The target is an ArsR family transcriptional regulator from Sebaldella termitidis.

Target sequence: MEQILGEKMINKKEITELAELFKIFSSETRLKILYLLIDTEMCVHDIAKLINMNQSAVSHQLAVLREAHLVRYERKGRVLFYSLKKSYVRKVLTQIIETKNSEVEK

Starting nanobody, numbered sequentially along the chain: EVQLVESGGGLVQAGGSLRLSCAASGSIAGSLSLRWYRQAPGKQRELVASILPFNIALYVDSVKGRFTISRDNAENTLYLQMNSLKPEDTAVYYCWDSEAPRRGGNYWGQGTQVTVSS

Computed backbone of the complex, before any changes:
């Protein structure tokens, strides 16, 4: 039905969801975490070491991502392992890269 | 069928340097994450470094300041420059590409051996 974006409207629910998603992506730290979790899982300790932040700060960022339903965790013993929850996160991250590659090839 | 191929490993004295290459048969320009892992004898494979979009490079503590991950999208090659090598760096090194399965390949290359003698 919606074939042409010019005169066709993205429905209000979809644009609101997109806006909320971009609010989540407005953080360098959260973007790093999301890219690190592509096709893998990591505990807070490993994420913190990789992005050079303390564990409590990383845990806070993961809580923001979890509240947004972008990540999930699984307890393995005393350790929580985080992974991406929704498949569309991969699509958004892919789109960002495709856009940048079309502008800058190095 | 077409895969990632690591090269550049070898035997080196402690304090020395090696540059590892990972040649991809397809484009790496769209890869969301490219990584180097290593596996020492009797140990599990561990992450060493990751390069994210916009050339954001991330490293585990044990290699920060000594290793540099980089990529050349025109040559479809991922690199790991390893300086100030220590015996503890001895391992088989593997590259990993988040998008390789979408090109009919495997996430992993076959590995290249790095041996650091004291």
């Amino acid at each position: 039905m919606e074939q042409i974006l010019g005169e066709k409207m993205i429905n209000k629910k979809e644009i609101t969801e997109l806006a909320e998603l971009f609010k989540i992506f407005s953080s360098e730290t959260r973007l790093k975490i999301l890219y690190l979790l592509i096709d893998t899982e990591m505990c807070v300790h490993d994420i913190a070491k990789l992005i050079n932040m303390n564990q409590s700060a990383v845990s806070h960022q993961l809580a923001v991502l979890r509240e947004a339903h972008l990540v999930r965790y699984e307890r393995k013993g005393r350790v929580l392992f985080y992974s991406l929850k929704k498949s569309y996160v991969r699509k958004v991250l892919t789109q960002i890269i495709e856009t940048k590659n079309s502008e800058v090839e190095k | 069928e077409v895969q990632l191929v690591e090269s550049g490993g070898g035997l080196v004295q402690a304090g020395g340097s090696l540059r590892l290459s990972c040649a991809a048969s397809g484009s790496i320009a769209g890869s969301l994450s490219l990584r180097w892992y290593r596996q020492a004898p009797g140990k599990q494979r561990e992450l060493v470094a990751s390069i994210l979009p916009f050339n954001i490079a991330l490293y585990v503590d044990s290699v920060k300041g000594r290793f540099t991950i980089s990529r050349d999208n025109a040559e479809n090659t991922l690199y790991l420059q390893m300086n100030s090598l220590k015996p503890e760096d001895t391992a088989v090194y593997y590259c990993w590409d988040s998008e390789a399965p979408r090109r009919g390949g495997n996430y992993w290359g076959q590995g290249t051996q790095v041996t650091v003698s004291s």

All structures and changes in binding described here are computed predictions, not measurements.

Consider P53E in the binder's CDR2, which is predicted to worsen binding greatly. P53 rests against target Y35 and I97, and with glutamate there is no reliable binding pose. A charge probably suits this nonpolar patch poorly, and the loop may also miss the rigidity of proline. The starting design is retained.

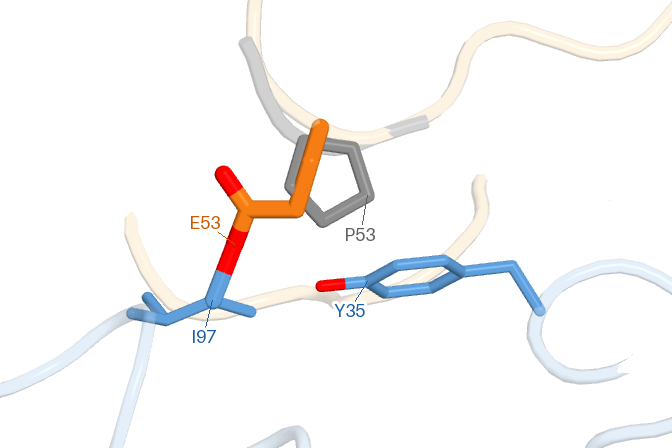
P53E beside target Y35 and I97, with the old side chain in gray, the new one in orange and target residues in blue. Throughout, dashed lines are the polar contacts of just the one model drawn; the text follows the consensus of the predictions, so the two can differ.

The predicted effect of R103L in CDR3 is improved target engagement, and the mutation is carried forward. Neither side chain touches the target consistently, so the benefit appears indirect. Binder E46 gains a salt bridge to target K49, and binder L47 and L58 gain packing against target D46 and K32, respectively. Binder A29, L32 and D61 lose their respective contacts with target N101, Y35 and K49.

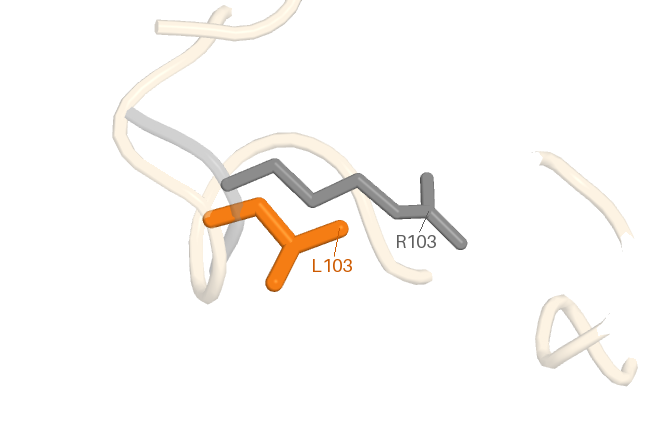
R103L, with the old binder overlaid on the new pose and no target residue close enough to draw.

With R35Y in CDR1, the binder is expected to bind far more loosely than the best design so far. R35 donates a hydrogen bond to the backbone of target L36, and the variant cannot be placed with confidence. A rigid ring probably cannot reproduce the reach of arginine.

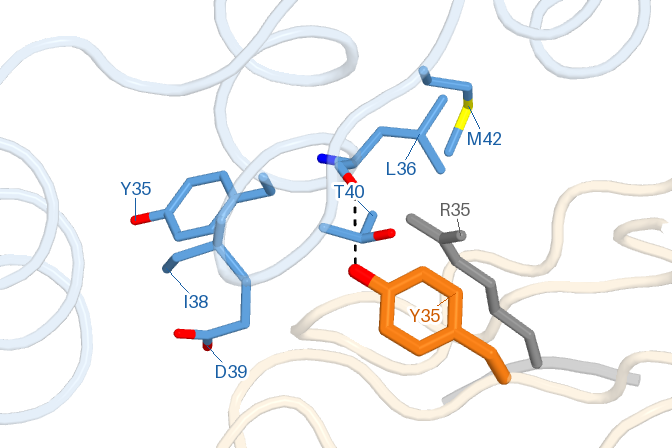
R35Y among target Y35, L36, I38, D39, T40 and M42.

Consider P53E again, now alongside R103L, where it sharply worsens predicted binding. As before, packing against target Y35 and I97 gives way to an uncertain pose, suggesting that the problem is local to this position.

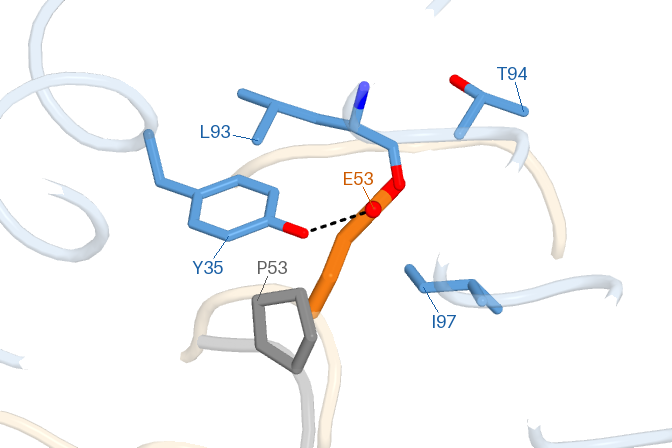
P53E near target Y35, L93, T94 and I97.

The modelled effect of F54Y in CDR2 is reduced engagement. F54 lies against target I97 and K100, whereas the variant has no dependable pose. The added hydroxyl may be unwelcome beside isoleucine and the hydrocarbon stem of lysine.

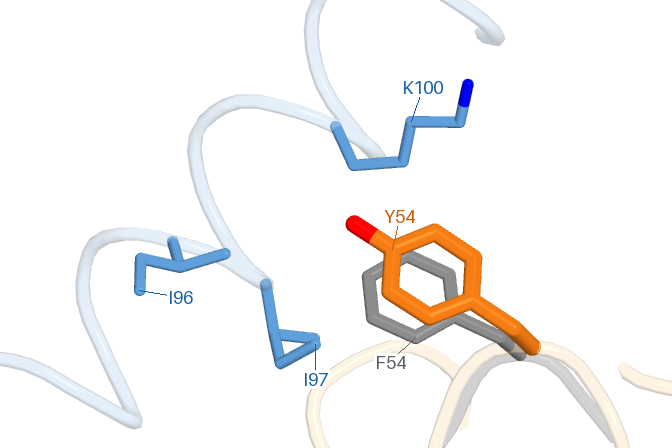
F54Y beside target I96, I97 and K100.

With L58M in CDR2, binding is predicted to be much looser. L58 nestles among target K32, L36 and L50, and methionine leaves the binding mode unresolved. Both residues are hydrophobic, so the branched shape of leucine probably matters. The R103L variant remains the best design so far.

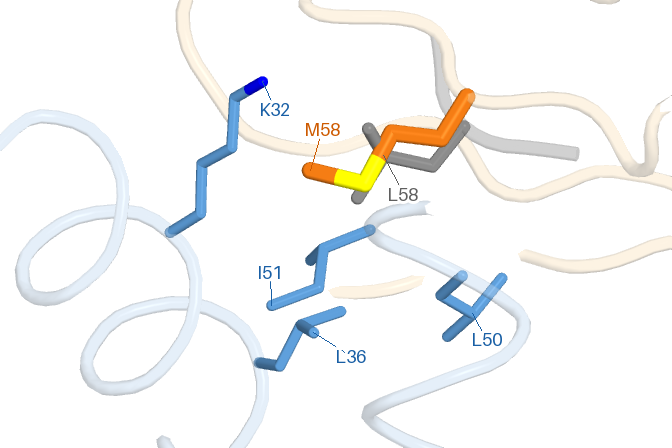
L58M among target K32, L36, L50 and I51.

Consider S50Q in CDR2, which is computed to worsen binding severely. Binder S50 touches target L50, and no trustworthy pose emerges with glutamine. The longer side chain may not fit the available space.

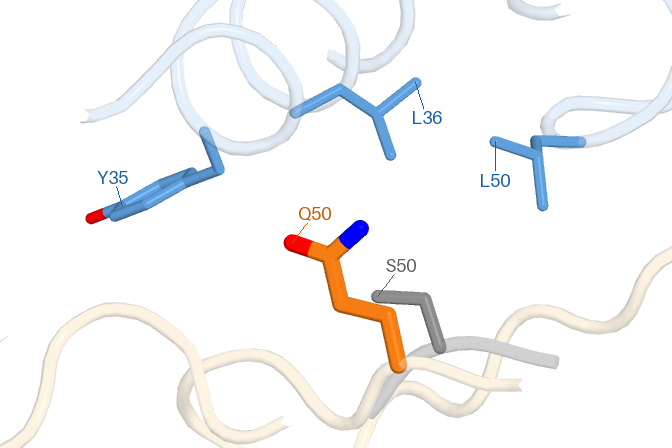
S50Q near target Y35, L36 and L50.

The effect of S33N in CDR1 is improved predicted engagement, making this the best design so far. Serine only grazes target Y35, whereas asparagine forms a hydrogen bond to the backbone of target L36. The amide's extra reach plausibly outweighs the accompanying loss of the salt bridge between binder E46 and target K49.

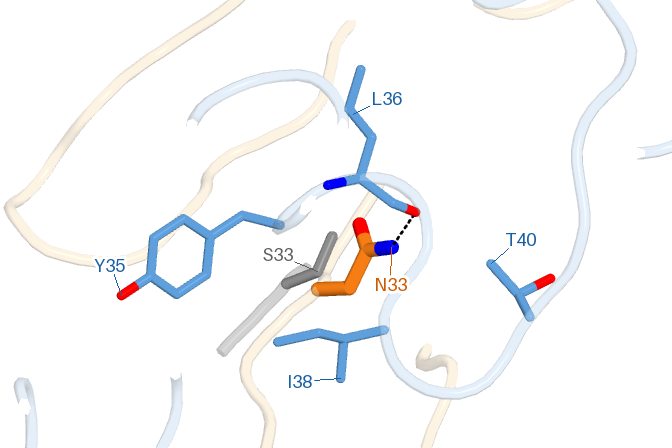
S33N beside target Y35, L36, I38 and T40.

With R35H, the binder is modelled as binding far more loosely. Arginine here bonds to the target L36 backbone and leans on target M42, while the histidine variant has no well-defined pose. A shorter, mostly neutral side chain seems unable to fill these roles.

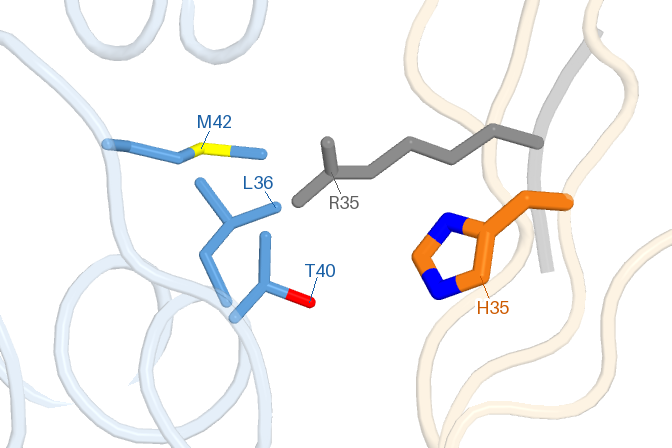
R35H near target L36, T40 and M42.

Consider N33T, which is expected to worsen binding. The hydrogen bond moves from the backbone of target L36 to that of Y35, and binder L32 loses contact with target I97. This suggests that the geometry of the bond matters as well as its presence. N33 stays.

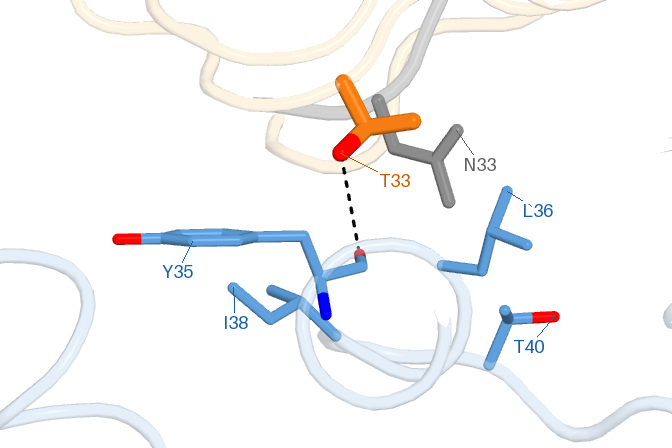
N33T beside target Y35, L36, I38 and T40.

Predicted engagement with F54W is comparable to that of the best design so far. Tryptophan preserves the contacts with target I97 and K100 and also reaches I96. The site appears to accept a larger ring without rewarding it, and F54 is retained.

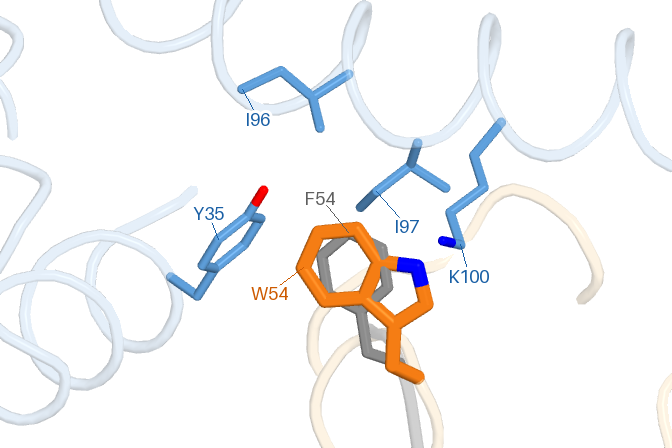
F54W near target Y35, I96, I97 and K100.

With F54Q, computed binding is looser. Glutamine only brushes target I97 and K100, and binder L52 loses its packing against target L36. A flexible polar chain is probably a poor substitute for a broad aromatic face.

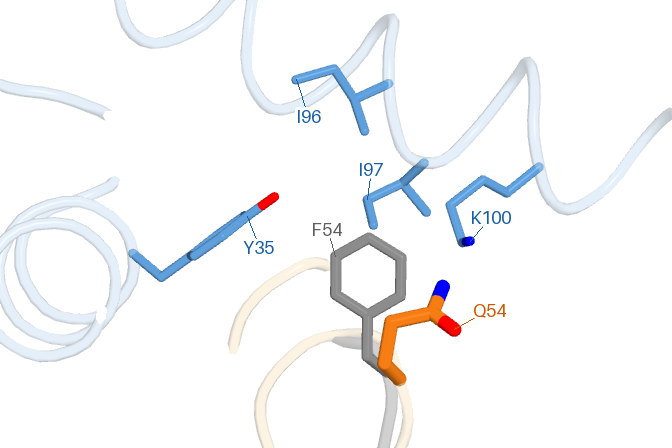
F54Q near target Y35, I96, I97 and K100.

Consider L52G in CDR2, which worsens modelled binding. Leucine covers target Y35 and L36, but glycine scarcely meets Y35 and the pose shifts. Binder L32 trades target I38 and I97 for D39, while binder N33 moves its hydrogen bond from the backbone of target L36 to that of I38 and touches target T40. L52 thus appears to hold the binder in register.

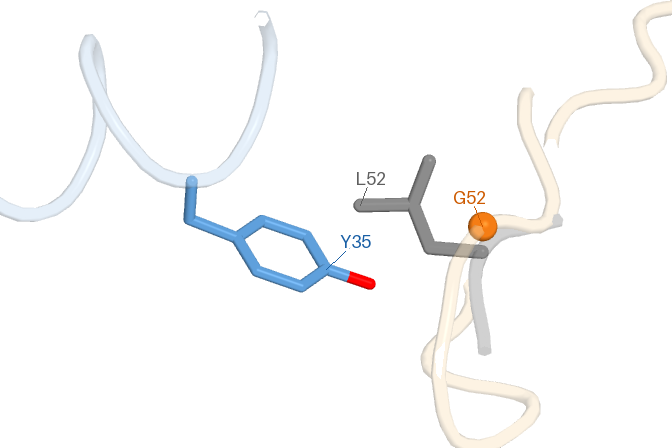
L52G beside target Y35, with the old binder overlaid on the new pose.

The expected effect of R35T is reduced engagement. Threonine keeps neither the hydrogen bond to target L36 nor the packing against target M42, presumably because it is too short. New contacts from binder N33, R102 and Y107 to target Y35, R90 and D39, respectively, do not compensate.

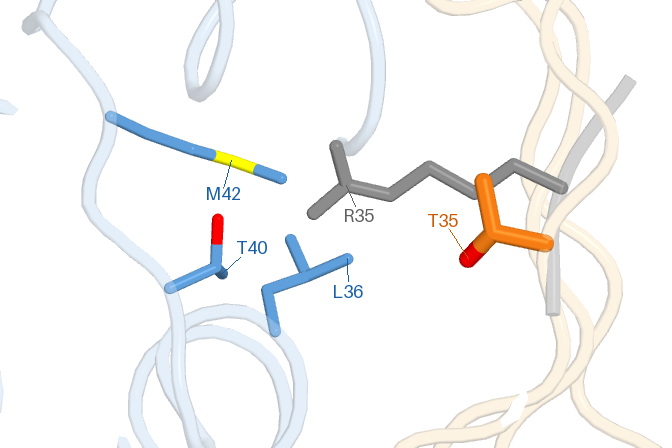
R35T near target L36, T40 and M42.

With F54Y, this time added to S33N/R103L, the binder is predicted to bind more loosely. Tyrosine lies against target I97 and K100 as phenylalanine does, though binder L47 loses contact with target D46. The contacts at the mutated position do not explain the decline; a cost of partly burying the hydroxyl is one possibility.

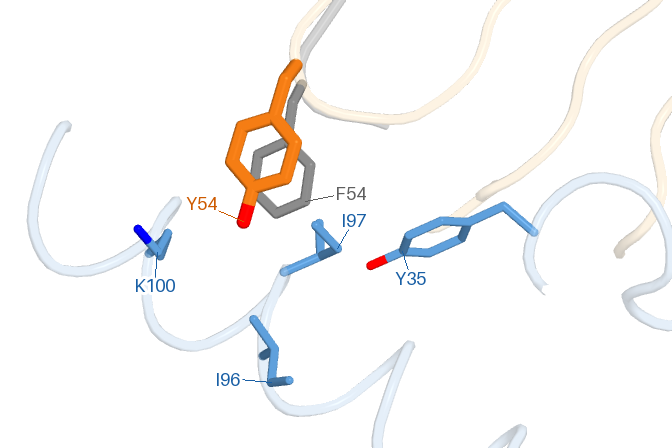
F54Y near target Y35, I96, I97 and K100.

Consider S50N, which improves predicted binding and is carried forward. Asparagine keeps the contact with target L50 and adds target L36, while binder N33 gains hydrogen bonds to the backbone of target Y35 and I38. Asparagine may fill a space too small for glutamine, although S50Q was assessed without N33.

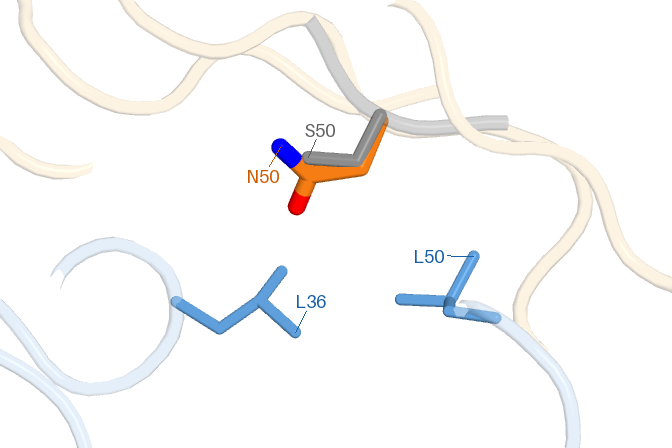
S50N beside target L36 and L50.

The computed effect of E99Q in CDR3 is improved engagement, giving a new best design so far. E99 forms a salt bridge with target R90 but also sits near the negatively charged target D39. Glutamine makes no lasting contact, so relief of that repulsion seems to be worth more than the salt bridge.

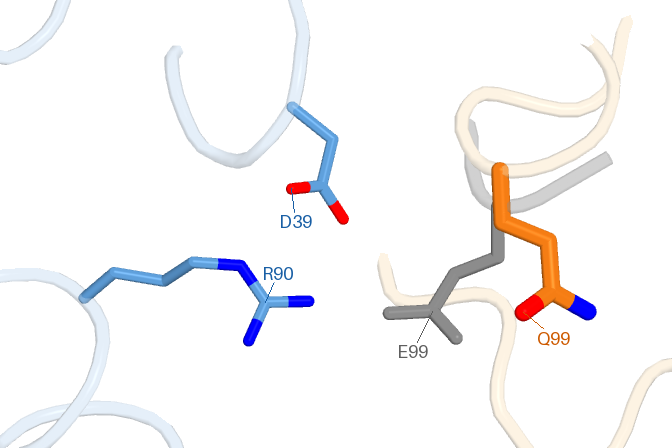
E99Q near target D39 and R90.

With R35M, binding is expected to be far looser, and the mutation is not kept. In this background R35 rests on target M42 without its earlier hydrogen bond, and methionine makes no persistent contact. Binder N33 loses its packing against target L36 and its bonds to the backbone of target Y35 and I38, although binder S98 gains a bond to the I38 backbone. Arginine may therefore also help position its neighbors.

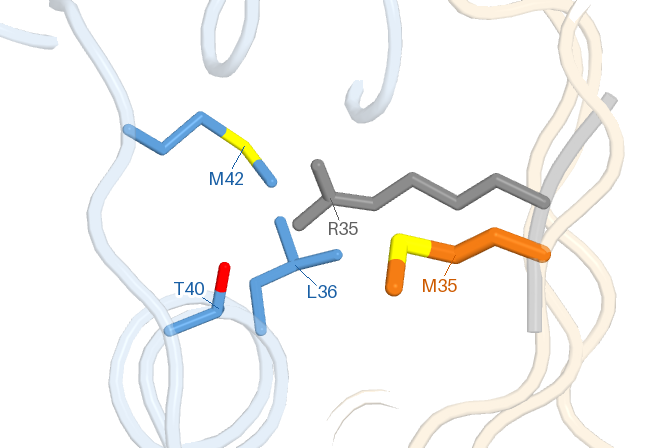
R35M near target L36, T40 and M42.

The best design overall carries S33N/S50N/E99Q/R103L. It has a confidently modelled interface and is predicted to bind far better than the starting nanobody.

Final sequence: EVQLVESGGGLVQAGGSLRLSCAASGSIAGSLNLRWYRQAPGKQRELVANILPFNIALYVDSVKGRFTISRDNAENTLYLQMNSLKPEDTAVYYCWDSQAPRLGGNYWGQGTQVTVSS

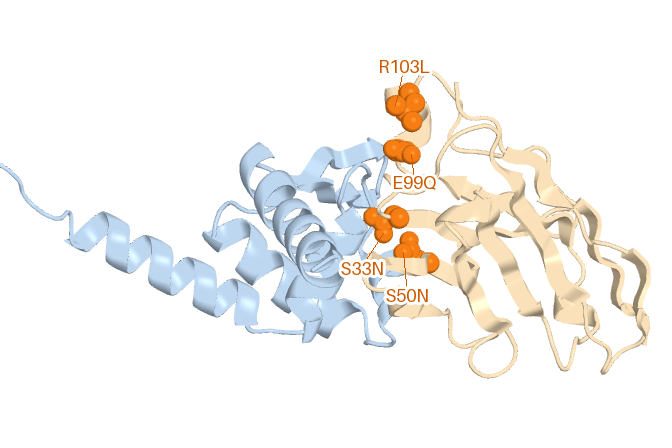
The final complex, with the target in pale blue, the binder in pale orange and the side chains of S33N/S50N/E99Q/R103L as orange spheres.

The predictions favor a binder that covers target K32, Y35, L36, L50, I97 and K100 with closely fitting, mostly nonpolar CDR2 side chains. This means leucine at binder positions 52 and 58, proline at 53, and phenylalanine or tryptophan at 54. Asparagine is favored at 50, where it meets target L36 and L50, and at 33, where it bonds to the backbone of target Y35, L36 and I38. Arginine at 35, against target M42, outperforms every replacement tried. The binder's framework adds a salt bridge from E46 to target K49 and packing through L47 and V60, though no variant tests these positions.

In CDR3, the predictions prefer neutral glutamine to glutamate at 99, near target D39, and leucine to arginine at 103, for reasons that remain unclear. They argue against glutamate at 53, glutamine at 50, tyrosine or glutamine at 54, methionine at 58, and removal of the side chain at 52.